Varying a minibinder against a secreted fungal protein

The surface we are looking at belongs to a secreted protein from the fungal group leotiomyceta. The binder covered a hydrophobic patch of proline, leucine and phenylalanine, along with neighboring loops that carry arginines and an edge marked by aspartates.

Here is the target sequence: MRLPVVTAAAILAPTITVAAPAQEGYLAPGENLCSLKSPPQLCQPNPATTVEETAKRAYQFYRAFVVDGDARLMFSLIDNVYKQHNPGYRDGPQNIWPLFCAGRKVGSESSTSWCFDASTNMSYASYGVVDRWRWVDGCVHEHWDSNEKMPAKDKCYKLPA

And here is the starting minibinder, 63 residues long: QKLNFSPEVMKIIEEFLKKLTPEHQKRFTIRLLYVQRYFPNEELSVEHLQFLIDHMKEAIKQD

Predicted starting complex, target first:
């Protein structure tokens, strides 16, 4: 006669600790990110990023920048070697962080548009004027905003429904 | 191209600009024009302006 032995599974909790809100250096979503001198999280480049993944990220970037005013998400899509062609700013995402850290909305979804042109790895947002970004390894890498224009609609990548 | 911020914000901007070289005045003015470009329907707060000023001061040190 064999009695079943019940083995208690040890629950191995990871050592990951979530800091409580309002601790030094941490801000909850919706708090004033401008108290941080630089973006809290940047994009990690991945050379295996597909065209479709890049297009999805370009849509997320448009949403974060234009519609949602989500500076944390916006900057999580920008790499640390970001090149800037605006004459008011040097290269590096930390140099444009002050523009966006307050989480202000640029426009509405109904009055603005976006495009990702897979043939050039460029994305665009139109909100009365046009900005253009070059994507490298799934991250925003380079930016232009002087006299930019939206490409023809047939160059815009169509995301799956 | 005109800066159209509130009178309180414009006063602080003008006081800061007086402390700058002409080249730095141009650079900071360009930054403020881009605040207007991105946020035409929201007023720039004094708190956000102060952060932009502090950042410009740091950028000047790296010149």
């Amino acid at each position: 006669m064999r009695l079943p032995v019940v083995t208690a599974a040890a629950i191995l909790a990871p050592t990951i600790t979530v800091a409580a809100p309002a601790q030094e250096g941490y801000l909850a979503p919706g708090e004033n990110l401008c108290s941080l001198k630089s973006p809290p999280q940047l994009c990690q480049p991945n050379p295996a990023t597909t065209v479709e993944e890049t297009a999805k990220r370009a849509y997320q970037f448009y949403r974060a920048f234009v519609v949602d005013g989500d500076a944390r998400l916006m900057f999580s899509l920008i790499d640390n070697v970001y090149k800037q062609h605006n004459p008011g700013y040097r290269d590096g995402p930390q140099n444009i962080w002050p523009l966006f850290c307050a989480g202000r909305k640029v426009g509405s979804e109904s009055s603005t548009s976006w495009c990702f042109d897979a043939s050039t790895n460029m994305s665009y947002a139109s909100y009365g004027v046009v900005d253009r970004w070059r994507w490298v390894d799934g991250c925003v890498h380079e930016h232009w905003d002087s006299n930019e224009k939206m490409p023809a609609k047939d160059k815009c990548y169509k995301l799956p429904a | 191209q005109k800066l159209n911020f509130s009178p309180e914000v414009m006063k602080i901007i003008e006081e800061f600009l007086k402390k700058l070289t002409p080249e730095h005045q141009k650079r900071f003015t360009i930054r403020l024009l881009y605040v207007q470009r991105y946020f035409p329907n929201e007023e720039l707060s004094v708190e956000h302006l102060q952060f932009l000023i502090d950042h410009m001061k740091e950028a000047i040190k790296q010149d």

However plausible they sound, the structures and binding effects I describe were all computed, and none was measured. Each variant was built on the current lead and compared with it, beginning with the starting design.

The first variant combined R37W, E42V and L52Y. Binder Arg37, on helix 2, had formed a salt bridge with target Asp131, loop residue Glu42 had paired with target Arg104, and Leu52, on helix 3, had rested on target Pro98. In simulations of the complex, the variant was predicted to bind less favorably than the current lead. It could not be placed reliably, so blaming the lost charge pairs is only an inference.

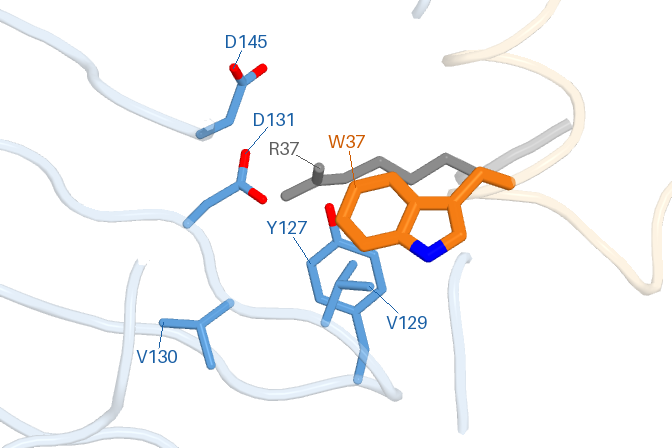
R37W, laid onto the earlier pose near target Tyr127, Asp131 and Asp145, with the old side chain gray, the new one orange and target residues blue. Dashes in these pictures mark polar contacts in a single prediction; the text counts only contacts that most of the models share.

Next came R31Q with F51L. Binder Arg31, on helix 2, had lain against target Gly88 and Tyr89, hydrogen bonding to the glycine backbone. Phe51, on helix 3, had covered target Cys34, Trp97, Pro98 and Cys101. With these substitutions made, recognition was predicted to improve greatly, and this became the current lead. Gln31 kept the arginine's contacts, while Leu51 retained Cys34 and Pro98. Removing positive charge near target Arg90 or easing crowding may have helped, but neither substitution was tested alone.

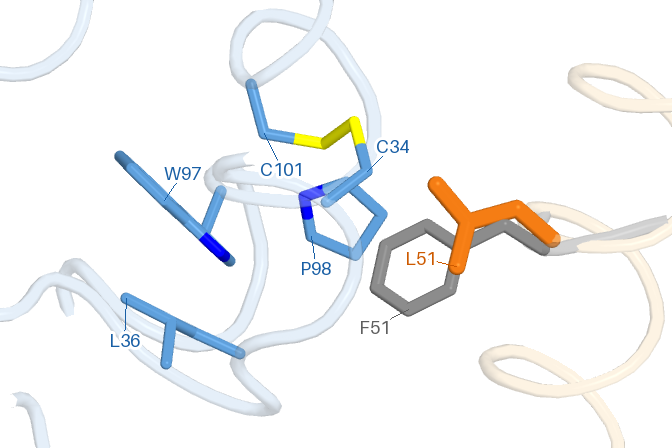
F51L beside target Cys34, Trp97, Pro98 and Cys101.

Now consider F39D, E42Y and H48D. In the binder's loop, Phe39 had nestled among target Leu99, Phe100, Arg104, Lys105 and Val106, and Glu42 had paired with Arg104. His48, on helix 3, had hydrogen bonded to target Arg104 and the Pro98 backbone. Together, the substitutions yielded a far looser predicted binder. No dependable structure emerged, though a carboxylate would plausibly suit the phenylalanine's greasy site poorly.

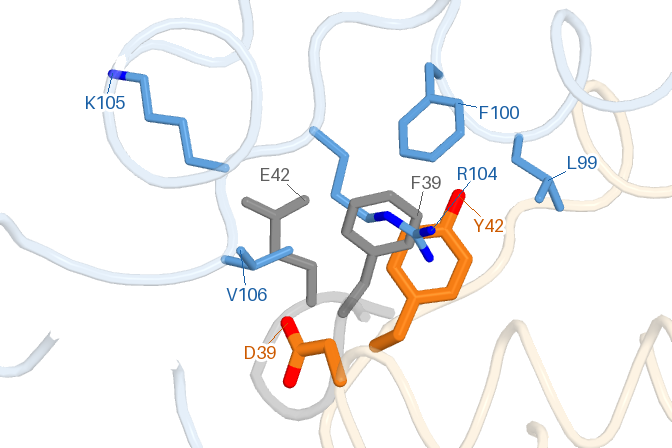
F39D and E42Y with target Leu99, Phe100 and Arg104 through Val106.

Y38V changed a helix 2 tyrosine that had touched target Phe65, Leu99, Phe100 and Tyr127 and hydrogen bonded to Asp131 and Asp145. Set against the current lead, its computed binding was judged better, and it was carried forward. Val38 met target Phe65, Val106 and Tyr127, while binder Tyr34 now lay against target Tyr89 and Leu99. The smaller side chain perhaps let the helix settle more comfortably.

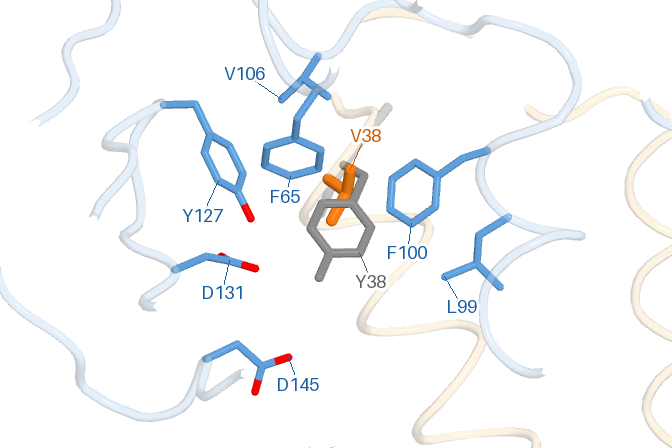
Y38V among target Phe65, Val106, Tyr127 and Asp131.

Another variant joined R37M, V38L and E42R. Binder Arg37 had engaged target Asp131 and the backbones of Val130 and Asp145, Val38 had sat against target Phe65, and Glu42 had paired with target Arg104. With the current lead as baseline, the set lowered predicted affinity. Leu38 added target Phe100, but Met37 touched only Val129, and Arg42 found no lasting partner. The lost polar interactions probably outweighed the extra packing.

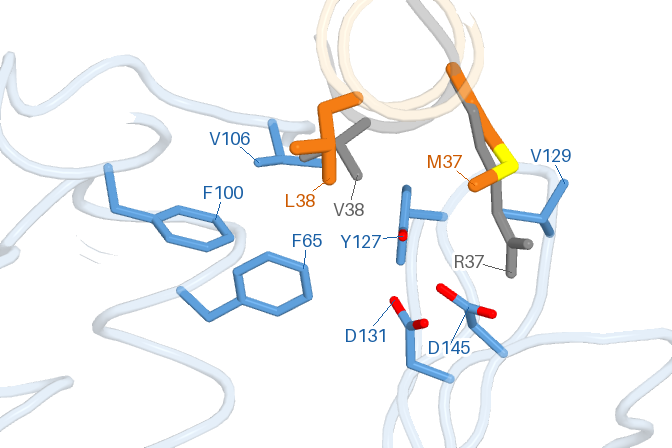
V38L and R37M near target Phe65, Phe100, Val129 and Asp131.

H48Y replaced a binder histidine that had touched target Leu99 and hydrogen bonded to Pro98 and Arg104. In the modelled complex, this variant was expected to bind less favorably. Tyr48 bonded to the Pro98 and Leu99 backbones but merely leaned on Arg104, and binder Gln31 and Tyr34 lost hydrogen bonds elsewhere. The larger ring may have nudged the binder out of position.

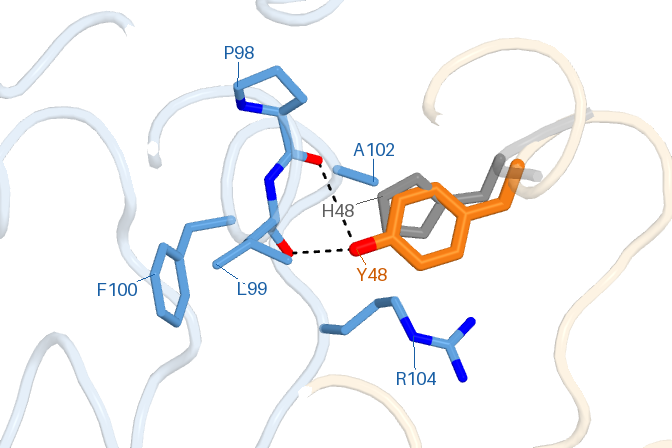
H48Y beside target Pro98, Leu99 and Arg104.

Then came Q31K and E42G, altering the binder glutamine on target Gly88 and Tyr89 and the glutamate paired with target Arg104. With both made, recognition was expected to continue about unaltered, and the current lead stayed. Lys31 kept the glutamine's contacts, while Gly42 let go of the target. Apparently that salt bridge was dispensable here, or new packing on target Leu99 compensated.

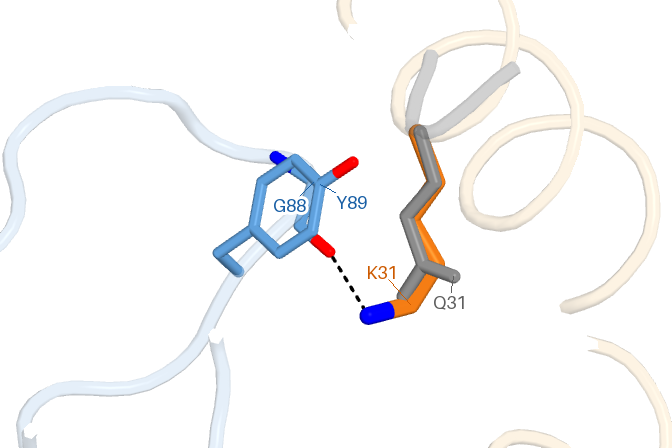
Q31K against target Gly88 and Tyr89.

Y34M concerned a helix 2 tyrosine that had contacted target Tyr89, Leu99 and Asp145 and hydrogen bonded to Asp131. Applied alone, it yielded a binder predicted to be roughly equivalent, and it was not adopted. Met34 kept Tyr89 and Leu99, suggesting that hydrophobic contact was the useful part.

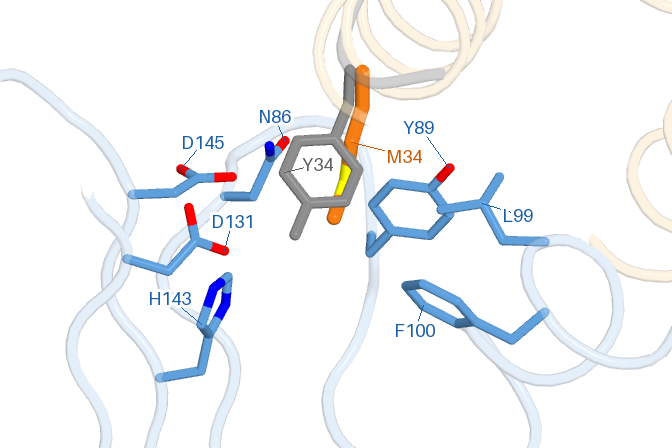
Y34M near target Tyr89, Leu99, Asp131 and Asp145.

I30S and R37F both fell on helix 2. Ile30 had rested on target Pro87 and Gly88, and Arg37 had paired with target Asp131. Compared with the current lead, the variant's modelled binding was judged far worse. Its placement was uncertain, but I would suspect the loss of a positive group facing the aspartates, possibly compounded by reduced packing from serine.

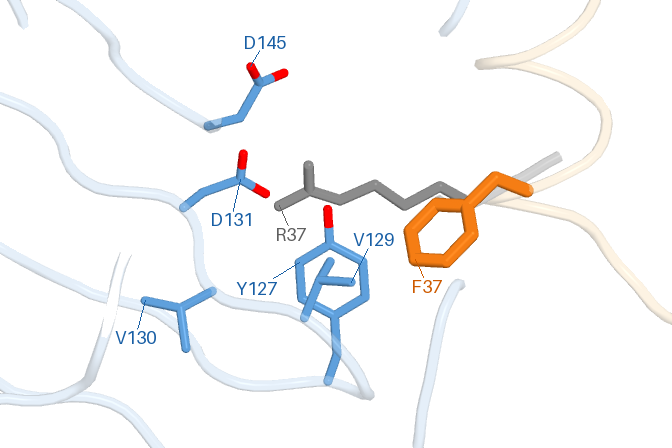
R37F with target Val129, Asp131 and Asp145.

R27K, Q31N and Q62F surrounded one target loop. Binder Arg27 had touched its Gly88, near the like charge of Arg90, while binder Gln31 had bonded to Gly88 and Tyr89, and binder Gln62 to Arg90. Relative to the current lead, they sharply lowered predicted affinity. No trustworthy arrangement was available to explain this, although asparagine has less reach than glutamine and a phenyl ring cannot replace an amide's hydrogen bonds.

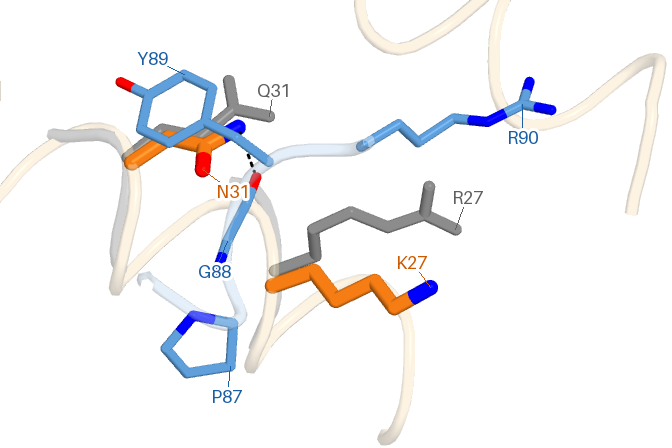
Q31N and R27K along target Pro87 through Arg90.

Take next R37V, F39M and L44M. Binder Arg37 had faced the aspartates, Phe39 had occupied the site around target Leu99 and Phe100, and loop residue Leu44 had only grazed target Arg104. In simulation, the variant was computed to bind less favorably. Val37 touched just target Tyr127, Met39 kept only Leu99 and Arg104, and Met44 made no persistent contact. Both the missing salt bridge and the thinner packing could have contributed.

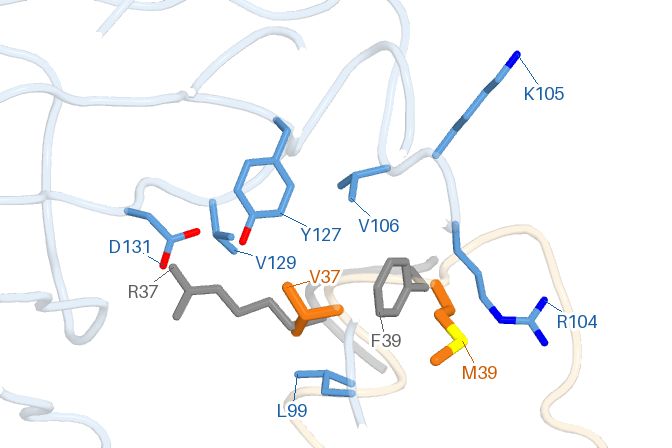
R37V and F39M near target Leu99, Arg104, Tyr127 and Asp131.

Y34M returned alongside V35Y and A59S. Binder Tyr34 had lain on target Tyr89, Leu99 and Asp145, and its neighbor Val35 had brushed Tyr89, Leu99 and Arg104. Ala59, on helix 3, had hardly reached target Arg90. With these made, recognition was predicted to improve, and the variant became the current lead. Met34 held Tyr89 and Leu99, Tyr35 covered Leu99 and hydrogen bonded to Arg104, and Ser59 bonded to Arg90. Since Y34M alone had been neutral, the new bonds to the arginines are a likely explanation.

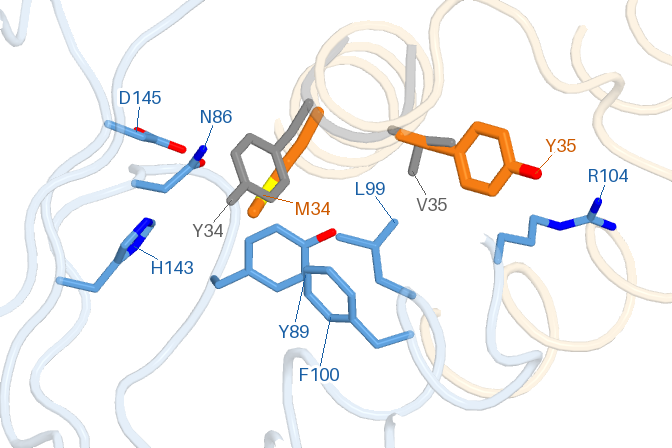
Y34M and V35Y beside target Tyr89, Leu99 and Arg104.

V38Y, F39N and H55F followed. Binder Val38 had touched target Phe65 and Val106, Phe39 had filled its hydrophobic site, and His55, on helix 3, had rested on target Pro98. The combination yielded a binder computed to be about equivalent, so it was not kept. Tyr38 reached target Phe65, Leu99, Phe100 and Asp131, Asn39 bonded to the Leu99 backbone, and Phe55 added target Lys37. The restored tyrosine may have covered for the missing phenylalanine.

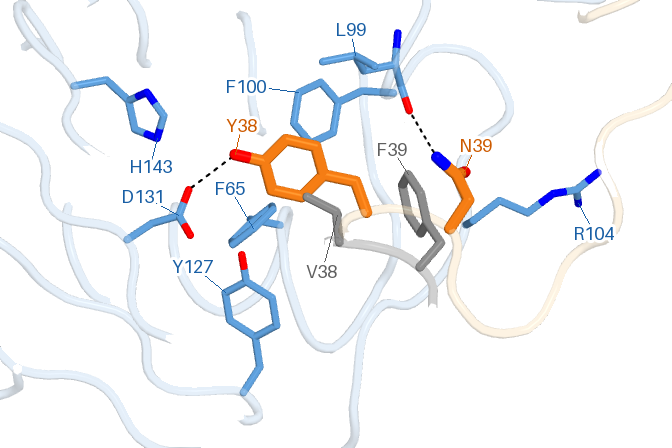
V38Y and F39N among target Phe65, Leu99, Phe100 and Asp131.

H24Q changed a helix 2 histidine with no stable hold on the target. Weighed against the current lead, its predicted binding was judged equivalent, and the histidine stayed. Gln24 likewise stood clear of the target, which probably explains the indifference.

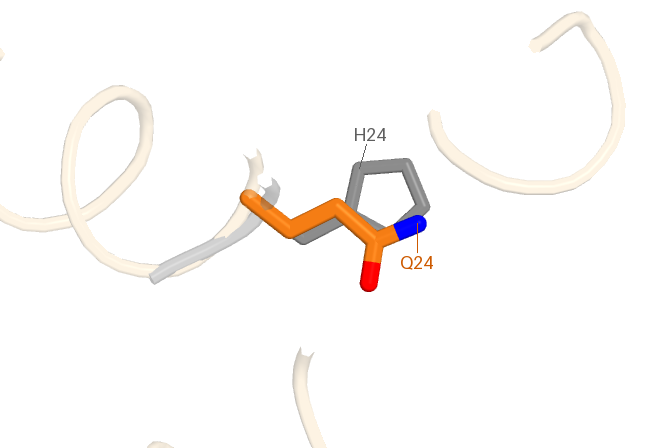
H24Q, with no target residue close enough to draw.

F39W enlarged the binder ring lying among target Leu99, Phe100 and Arg104 through Val106. It kept predicted affinity near baseline and was not carried forward. Trp39 preserved most of that packing and hydrogen bonded to the Arg104 and Lys105 backbones, while binder Arg37 lost its salt bridge to target Asp145. Those changes may have cancelled out.

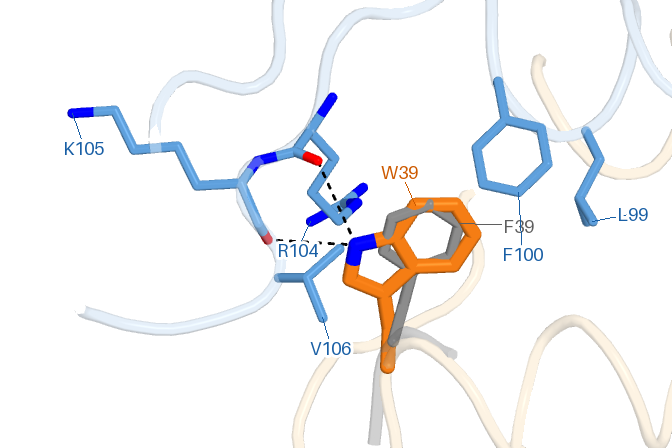
F39W against target Leu99, Phe100 and Arg104 through Val106.

Q31K was also paired with F39M, changing the binder glutamine on target Gly88 and Tyr89 and that same phenylalanine. In simulations, this variant was predicted to bind far less favorably, with no reliable placement. Lys31 had been tolerated in an earlier combination, which casts suspicion on Met39 or the pairing, but contacts cannot explain the size of the drop.

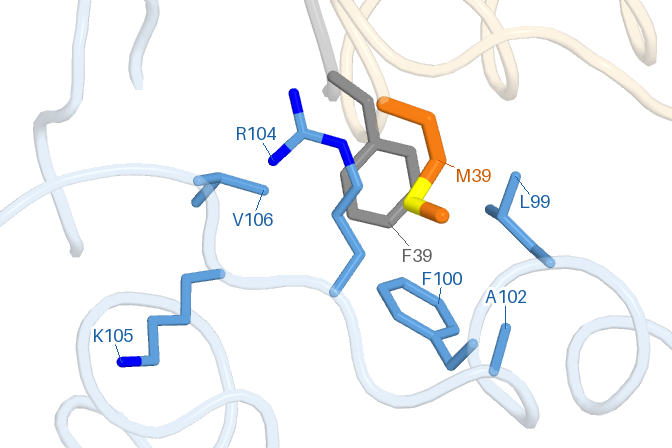
F39M near target Leu99, Phe100, Arg104 and Val106.

I30Q replaced the binder isoleucine resting on target Pro87 and Gly88. With it made, recognition was expected to remain much the same, and the current lead stood. Gln30 kept only Pro87, suggesting that this position did not require a hydrophobic side chain.

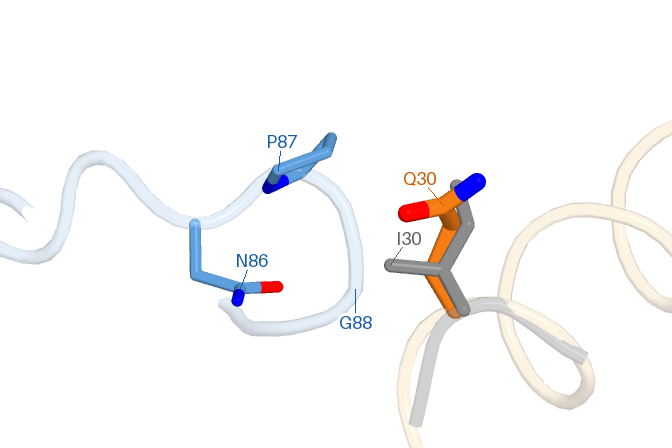
I30Q beside target Asn86, Pro87 and Gly88.

The best design overall carried R31Q, Y34M, V35Y, Y38V, F51L and A59S. It was predicted to bind far better than the start, with a confidently modelled interface.

Its sequence was: QKLNFSPEVMKIIEEFLKKLTPEHQKRFTIQLLMYQRVFPNEELSVEHLQLLIDHMKESIKQD

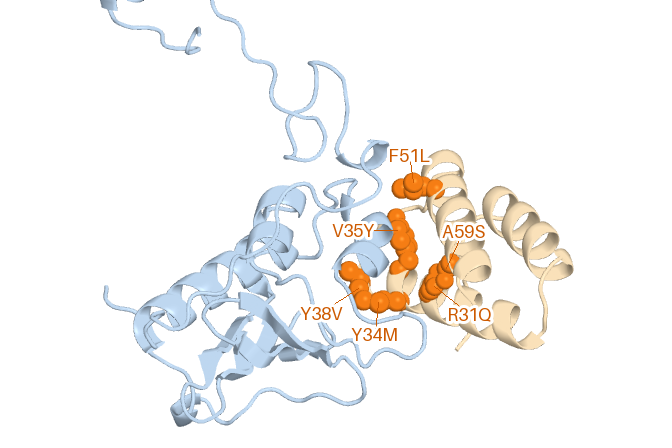
The whole final complex, with the target pale blue, the binder pale orange and side chains differing from the start as orange spheres.

So what does this target want? At the center, the predictions favored hydrophobic packing around target Phe65, Leu99 and Phe100: methionine or tyrosine at binder position 34, compact valine at 38, and phenylalanine or tryptophan at 39, with leucine at 51 against nearby target Pro98. Around that center they favored polar partners, namely binder Arg37 facing the aspartates, Gln31 on the target's Gly88 backbone, and Tyr35 and Ser59 reaching target Arg104 and Arg90. Binder positions 24, 30 and 42 tolerated some change.

The predictions argued against tyrosine at binder position 48, against replacing Arg37, and against removing the ring at 39, which was tolerated only alongside Tyr38 and Phe55. Many of these preferences came from combined substitutions, so the share belonging to each residue remains uncertain.